# Editing a nanobody against a DUF892 family protein

The target is a DUF892 family protein from Nitrososphaerota.

Target sequence: MTLEEGLELIDNYKKGIEKFLETLPEQSVQLGTEMVKTLTMNAKNEIKNLESIEKALKRPPKYESGLSE

Starting nanobody, numbered sequentially rather than by an antibody scheme: EVQLVESGGGVVQPGGSLRLSCAASGFDSIVIPDYWYRQAAGIERELIAAISFGGATTYVDSVKGRFTISRDNSENTMYLQMNSLRAEDTGLYYCARYYYVPSSSGGDGRGSKSWGQGTLVTVSS

Modelled complex:
């Protein structure tokens, strides 16, 4: 998997989770407010994790001492 | 679209165990959560277990400690292990999947939810 492919996959997961989050308020009658709260918290934490991975993948490569740049 | 097929339902005595499977097929999609629901006669379908993209599990109180949701992404299959079954667990069990199809795979940029047809679990003494 290339870096570009990995970043696209992360973006697609984030978009999917964001769309799921948009549906949760209207599901509270069927699921109950506590379940909606838990699913919302889990989804938001998953987005934060994906953003951390994305940031790590976008960092410039680290080099050992003695290399230019 | 994603298609779901449940299996593993049957008749068991109280205290028995069953393992339900939910096989998924379809186009490339991004799975967000997977669910198990159940429906007893005369009652609305209720969520009983969920597993998130990252593997976090959630259960309603009536099944905690007895049921375990899991997923095998390499086989695109979700499971529900049901132990210590009780008469009130009798019903139709449905899997459901919330998924997202990226525009690069022909999606409309919207999330979707698919349901299986259900598998019957009967717990009788």
């Amino acid at each position: 998997m290339t870096l570009e492919e990995g970043l696209e996959l992360i973006d697609n997961y984030k978009k999917g989770i964001e769309k799921f989050l948009e549906t949760l308020p209207e599901q509270s009658v069927q699921l109950g407010t506590e379940m909606v709260k838990t699913l919302t918290m889990n989804a938001k934490n998953e987005i934060k994790n994906l953003e951390s991975i994305e940031k790590a993948l976008k960092r410039p490569p680290k080099y050992e001492s003695g290399l230019s740049e | 679209e994603v298609q779901l097929v449940e299996s593993g339902g049957g008749v068991v005595q109280p205290g028995g165990s069953l393992r339900l499977s939910c096989a998924a097929s379809g186009f490339d999609s991004i799975v967000i959560p997977d669910y198990w629901y159940r429906q007893a006669a005369g009652i609305e379908r209720e969520l009983i277990a969920a597993i998130s993209f990252g593997g976090a599990t959630t259960y309603v109180d009536s099944v905690k400690g007895r049921f375990t949701i899991s997923r095998d992404n390499s086989e695109n299959t979700m499971y529900l292990q049901m132990n210590s079954l009780r008469a009130e667990d009798t019903g139709l069990y449905y899997c459901a999947r919330y998924y997202y199809v990226p525009s690069s795979s022909g999606g409309d940029g919207r999330g979707s939810k698919s349901w299986g047809q259900g598998t019957l679990v009967t717990v009788s003494s």

All structures and binding outcomes here are computed predictions, untested by experiment.

## T58N

Problem: In the binder's CDR2, Thr58 rests against the target's Met35 and Thr38. What does asparagine do in its place?

Solution: Predicted affinity is essentially unchanged, so the start remains the working design. Asn58 keeps both contacts and adds a hydrogen bond to target Asn42, apparently without net benefit.

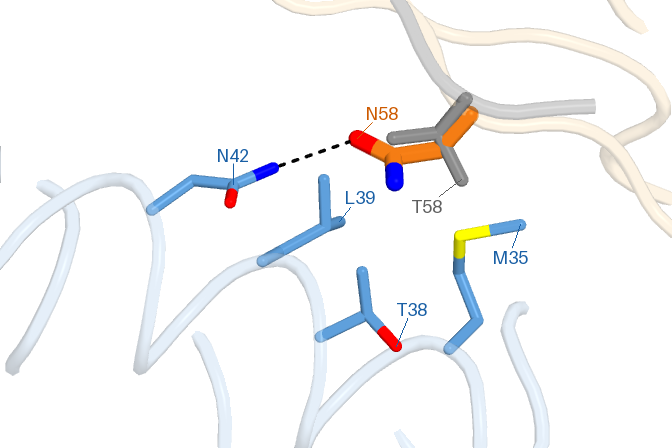
T58N, with the old side chain gray, the new one orange, and target Met35, Thr38, Leu39 and Asn42 blue. Dashes in these pictures mark polar contacts in a single prediction; some don't hold up in repeat predictions, and the text doesn't count them.

## Y100S

Problem: Tyr100 in CDR3 lies across the target's Asn12, Lys15, Gly16 and Lys19. How does serine compare?

Solution: This variant is a poorer predicted binder and is set aside. It has no reliably modelled position on the target. Serine is probably too short to cover the helix surface that the ring spans.

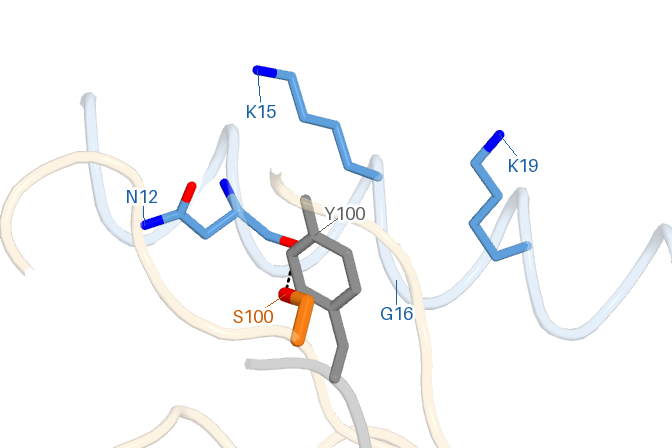
Y100S beside target Asn12, Lys15, Gly16 and Lys19.

## Y100E

Problem: Two of the target residues touching binder Tyr100 are lysines. What happens with glutamate facing them?

Solution: Predicted affinity is lower, and tyrosine stays. The bound arrangement is uncertain, but a complementary charge seems a poor substitute for a broad ring.

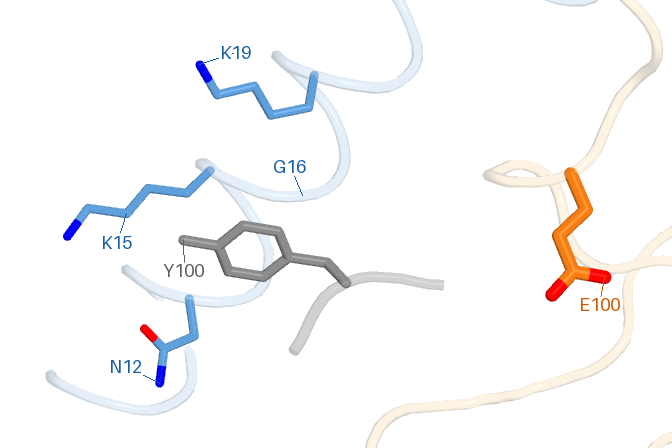
Y100E overlaid on the earlier pose, with target Asn12, Lys15, Gly16 and Lys19.

## I30L

Problem: Ile30 in CDR1 contacts the target's Asn12 and Tyr13. Does switching to its isomer, leucine, matter?

Solution: The variant is a far better predicted binder and becomes the working design. Leu30 touches the same two residues, so the contacts do not explain the gain. Branching farther from the backbone may allow a closer fit.

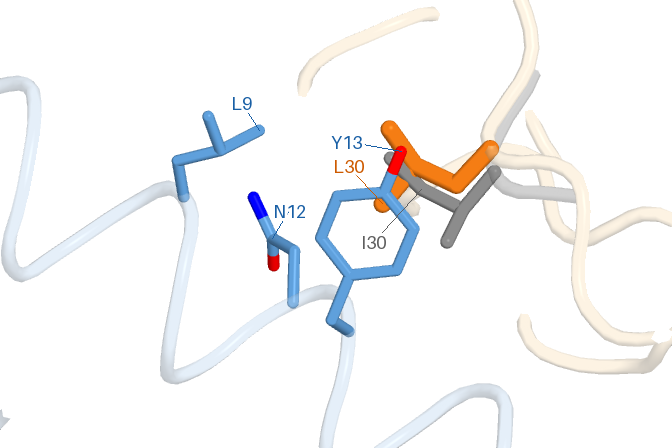
I30L beside target Leu9, Asn12 and Tyr13.

## G111Q

Problem: Gly111 in CDR3 only grazes target Lys19. What follows from giving it a glutamine side chain?

Solution: The edit is predicted to weaken binding greatly and is dropped. No dependable complex emerges. The loop may need glycine's flexibility or lack room for a side chain.

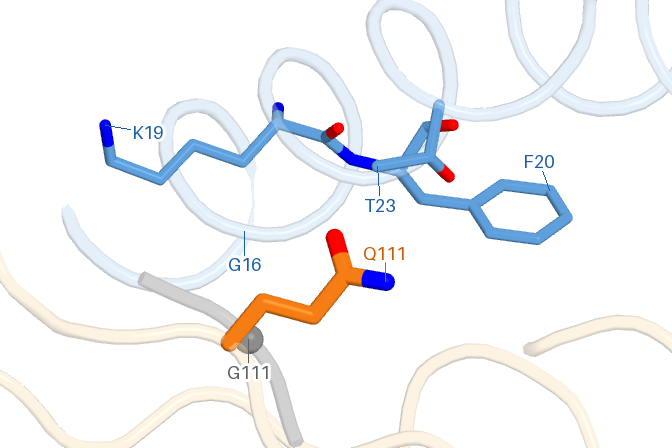
G111Q near target Gly16, Lys19, Phe20 and Thr23.

## F53I

Problem: Phe53 in CDR2 sits against the target's Tyr13, Glu46 and Leu50, and its backbone hydrogen-bonds to Glu46. How does isoleucine fare?

Solution: Predicted affinity is much lower, so phenylalanine stays. Ile53 still meets Tyr13 and Glu46 but loses Leu50 and the hydrogen bond, suggesting that this site needs reach and shape as well as hydrophobicity.

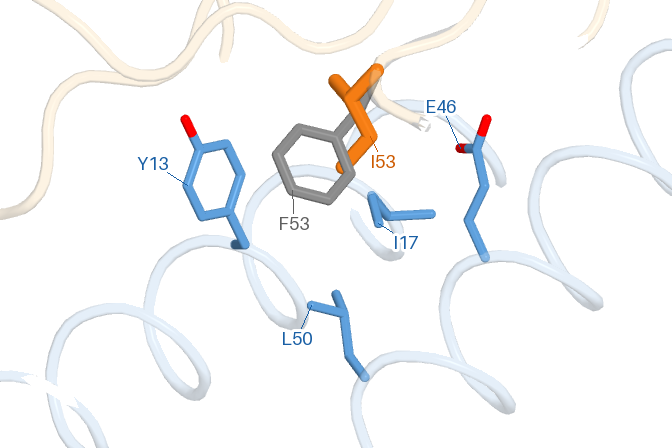
F53I among target Tyr13, Ile17, Glu46 and Leu50.

## F53Y

Problem: Tyrosine adds a hydroxyl to the binder's Phe53 ring, amid target Tyr13, Glu46 and Leu50. What is the effect?

Solution: The result is a much poorer predicted binder and is not kept. Tyr53 retains Tyr13, Leu50 and the backbone hydrogen bond, but no longer packs against Glu46. The hydroxyl may shift the ring or be costly to bury.

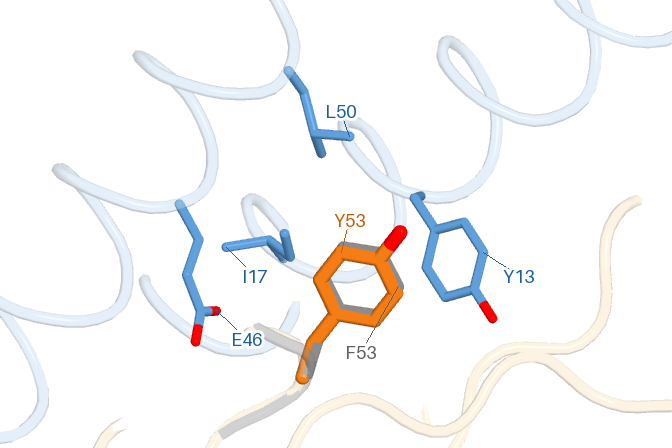
F53Y among target Tyr13, Ile17, Glu46 and Leu50.

## S29Y

Problem: Ser29 in CDR1 makes no consistent contact with the target. Does tyrosine here change anything?

Solution: Predicted affinity is higher, and S29Y joins I30L in the working design. Tyr29 has no lasting contact either, leaving the gain unexplained. It might help shape the loop that carries Leu30.

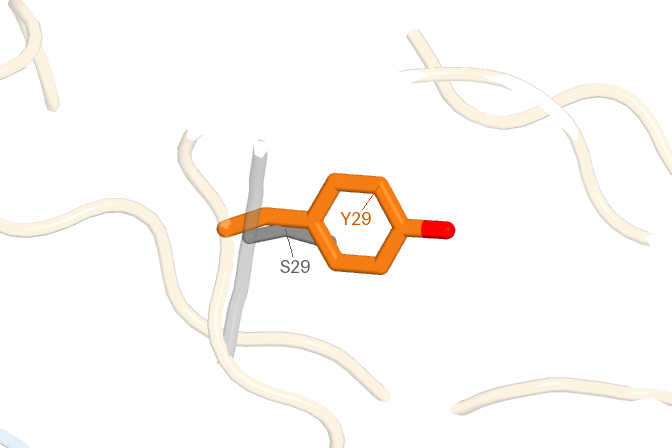
S29Y, with no target residue near enough to draw.

## Y98M

Problem: Tyr98 in CDR3 leans on target Phe20 and hydrogen-bonds to its backbone. What does methionine do here?

Solution: Methionine is predicted to weaken binding sharply, so tyrosine remains. The variant cannot be placed with confidence. Losing the ring, the hydroxyl or both could be responsible.

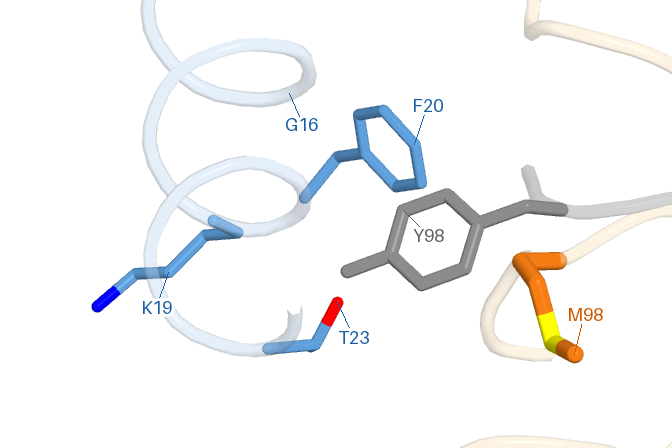
Y98M overlaid on the earlier pose, with target Gly16, Lys19, Phe20 and Thr23.

## L30E

Problem: Binder Leu30 nestles against the target's Asn12 and Tyr13. How does glutamate compare?

Solution: It makes a far poorer predicted binder, and leucine is retained. The modelled placement is unreliable. A likely cost is stripping water from a charged group where a nonpolar one fits.

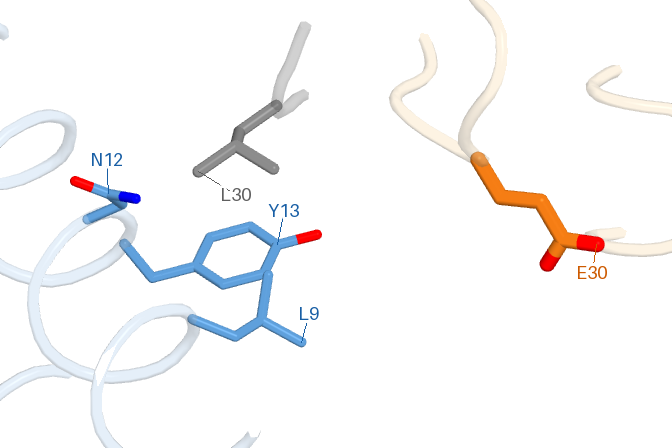
L30E overlaid on the earlier pose, with target Leu9, Asn12 and Tyr13.

## T58A

Problem: In the working design, Thr58 touches the target's Met35 and Thr38 and now also hydrogen-bonds to its Asn42. What if it is trimmed to alanine?

Solution: Predicted affinity is far lower, so threonine stays. Ala58 keeps the packing partners but loses the hydrogen bond, while binder Phe53 loses its packing against target Glu46 and Leu50. A polar group at 58 may therefore help seat CDR2 as a whole.

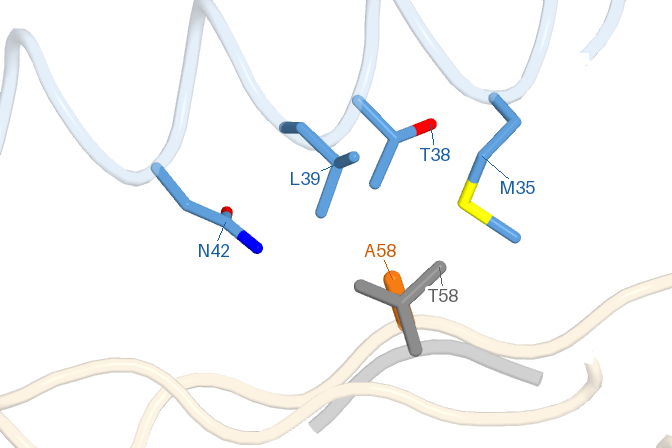
T58A beside target Met35, Thr38, Leu39 and Asn42.

## Y100S with Tyr29 and Leu30

Problem: With CDR1 edited, binder Tyr100 covers the target's Asn12, Lys15 and Gly16. What does serine do in this setting?

Solution: The edit is predicted to weaken binding severely and is discarded. Again no trustworthy pose is found, which suggests that the CDR1 edits cannot make up for the ring.

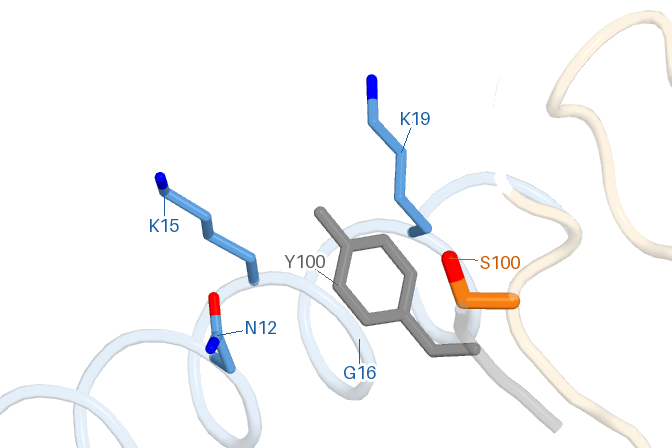
Y100S overlaid on the earlier pose, with target Asn12, Lys15, Gly16 and Lys19.

## G54S

Problem: Gly54 in CDR2 hydrogen-bonds through its backbone to target Glu46. What comes of putting serine there?

Solution: Predicted affinity stays about level, and the working design keeps glycine. Ser54 preserves the backbone bond and adds packing and another hydrogen bond to Glu46. Elsewhere, binder Tyr98 gains a hydrogen bond to the backbone of target Lys19, while binder Ala56 loses contact with target Asn42. The gains and costs may cancel.

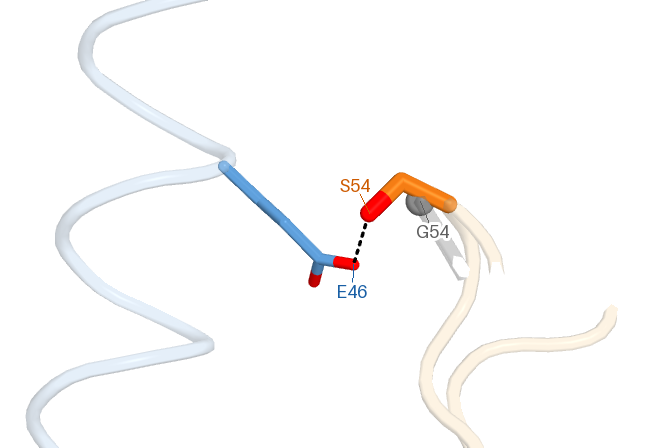
G54S beside target Glu46.

## Y59T

Problem: Tyr59 in CDR2 only brushes target Met35. How does threonine fare?

Solution: This is a much poorer predicted binder, and the edit is dropped. Thr59 makes the same marginal contact, so the interface offers no explanation. The ring may support the nanobody's own structure.

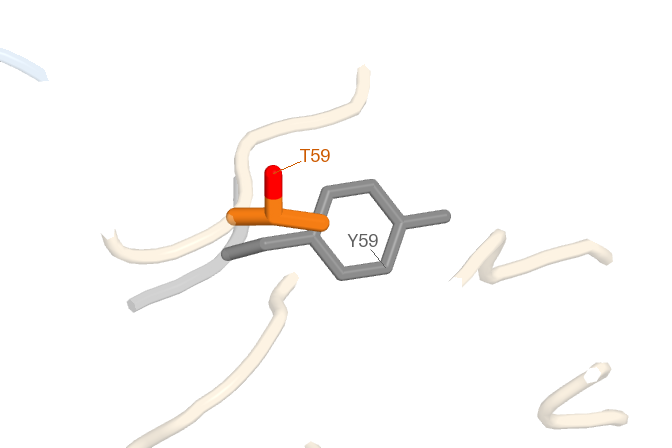
Y59T, with no target residue close enough to show.

## G109P

Problem: Gly109 in CDR3 makes glancing contact with target Lys19. What happens when proline restricts its backbone?

Solution: Predicted affinity is much lower, so glycine remains. The faint contact persists and cannot account for the drop. Proline may exclude a backbone shape that the loop needs.

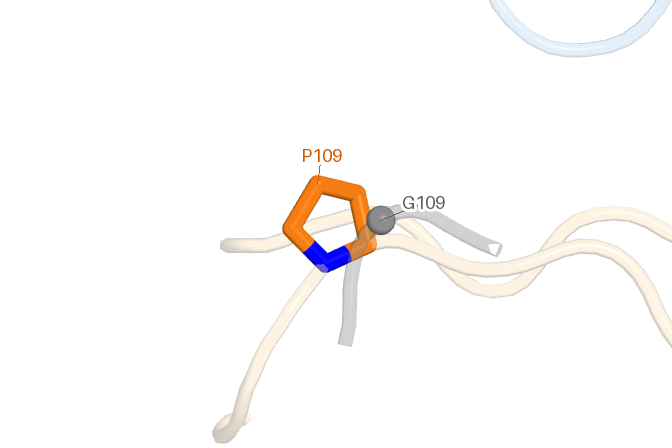
G109P, with no target residue within drawing range.

## T58L

Problem: Binder Thr58 meets the target's Met35, Thr38 and Asn42. How does the larger, nonpolar leucine compare?

Solution: Leucine is predicted to weaken binding greatly and is not adopted. Its contacts are unknown because the pose is uncertain. With asparagine tolerated earlier and alanine costly, the position seems to favor a compact side chain that can hydrogen-bond.

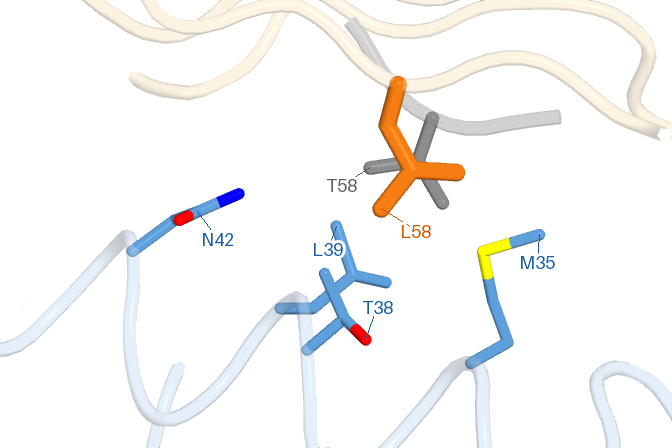
T58L beside target Met35, Thr38, Leu39 and Asn42.

## L30N

Problem: Asparagine is a polar residue shaped roughly like leucine. What if it replaces binder Leu30 against target Asn12 and Tyr13?

Solution: Predicted affinity is far lower, and leucine stays. No convincing bound arrangement appears. Together with glutamate and isoleucine, this suggests that both nonpolar character and shape matter here.

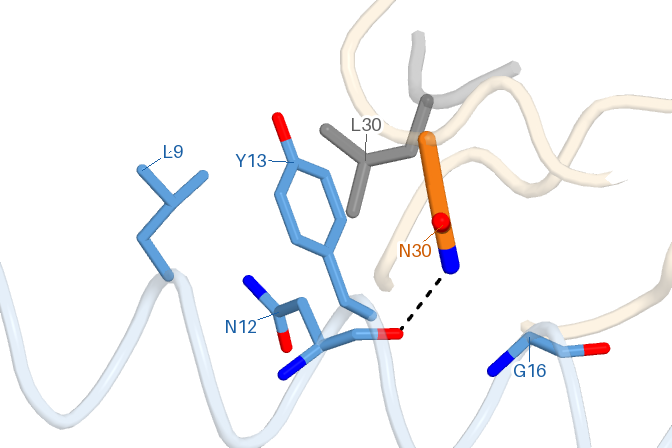
L30N beside target Leu9, Asn12, Tyr13 and Gly16.

## P33Q

Problem: Pro33 in CDR1 lies against target Phe20. What does glutamine do there?

Solution: The edit is predicted to strengthen binding and enters the working design. Gln33 still touches Phe20. Binder Tyr98 gains contact with target Thr23, while binder Phe53 loses its backbone hydrogen bond to target Glu46. Removing proline's constraint may let the interface settle differently.

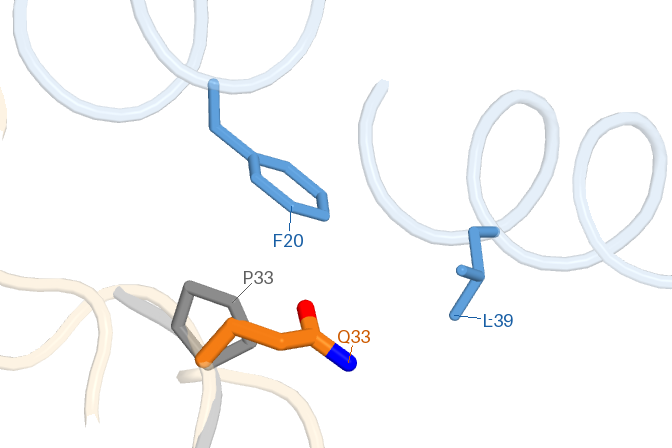
P33Q beside target Phe20 and Leu39.

## The final design

The best design overall carries S29Y, I30L and P33Q. It is a far better predicted binder than the start, with a confidently modelled interface.

Final sequence: EVQLVESGGGVVQPGGSLRLSCAASGFDYLVIQDYWYRQAAGIERELIAAISFGGATTYVDSVKGRFTISRDNSENTMYLQMNSLRAEDTGLYYCARYYYVPSSSGGDGRGSKSWGQGTLVTVSS

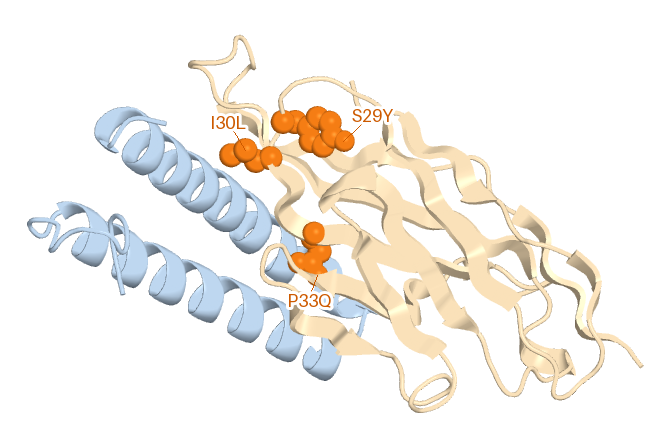
The final complex, with the target pale blue, the binder pale orange and the side chains that differ from the start as orange spheres.

## What this target wants from a binder

The predictions favor nonpolar and aromatic side chains laid against the target's helices: binder Leu30 on Asn12 and Tyr13, Phe53 on Tyr13, Glu46 and Leu50, Tyr98 on Phe20 and Thr23, and Tyr100 across Asn12, Lys15 and Gly16. The binder's Ile32, Leu47, Ala56 and Pro102 add packing, though no variant tests them.

Small residues supply the polar contacts. Binder Ser52 and the Gly54 backbone hydrogen-bond to target Glu46, with serine tolerated at 54, and binder position 58 accepts threonine or asparagine. In CDR1, tyrosine at 29 and glutamine at 33 are favored, possibly for indirect reasons.

In the binder, the predictions argue against polar residues at 30, isoleucine or tyrosine at 53, alanine or leucine at 58, and removing the rings at 98 and 100. They also favor keeping Tyr59, Gly109 and Gly111, even though these scarcely reach the target.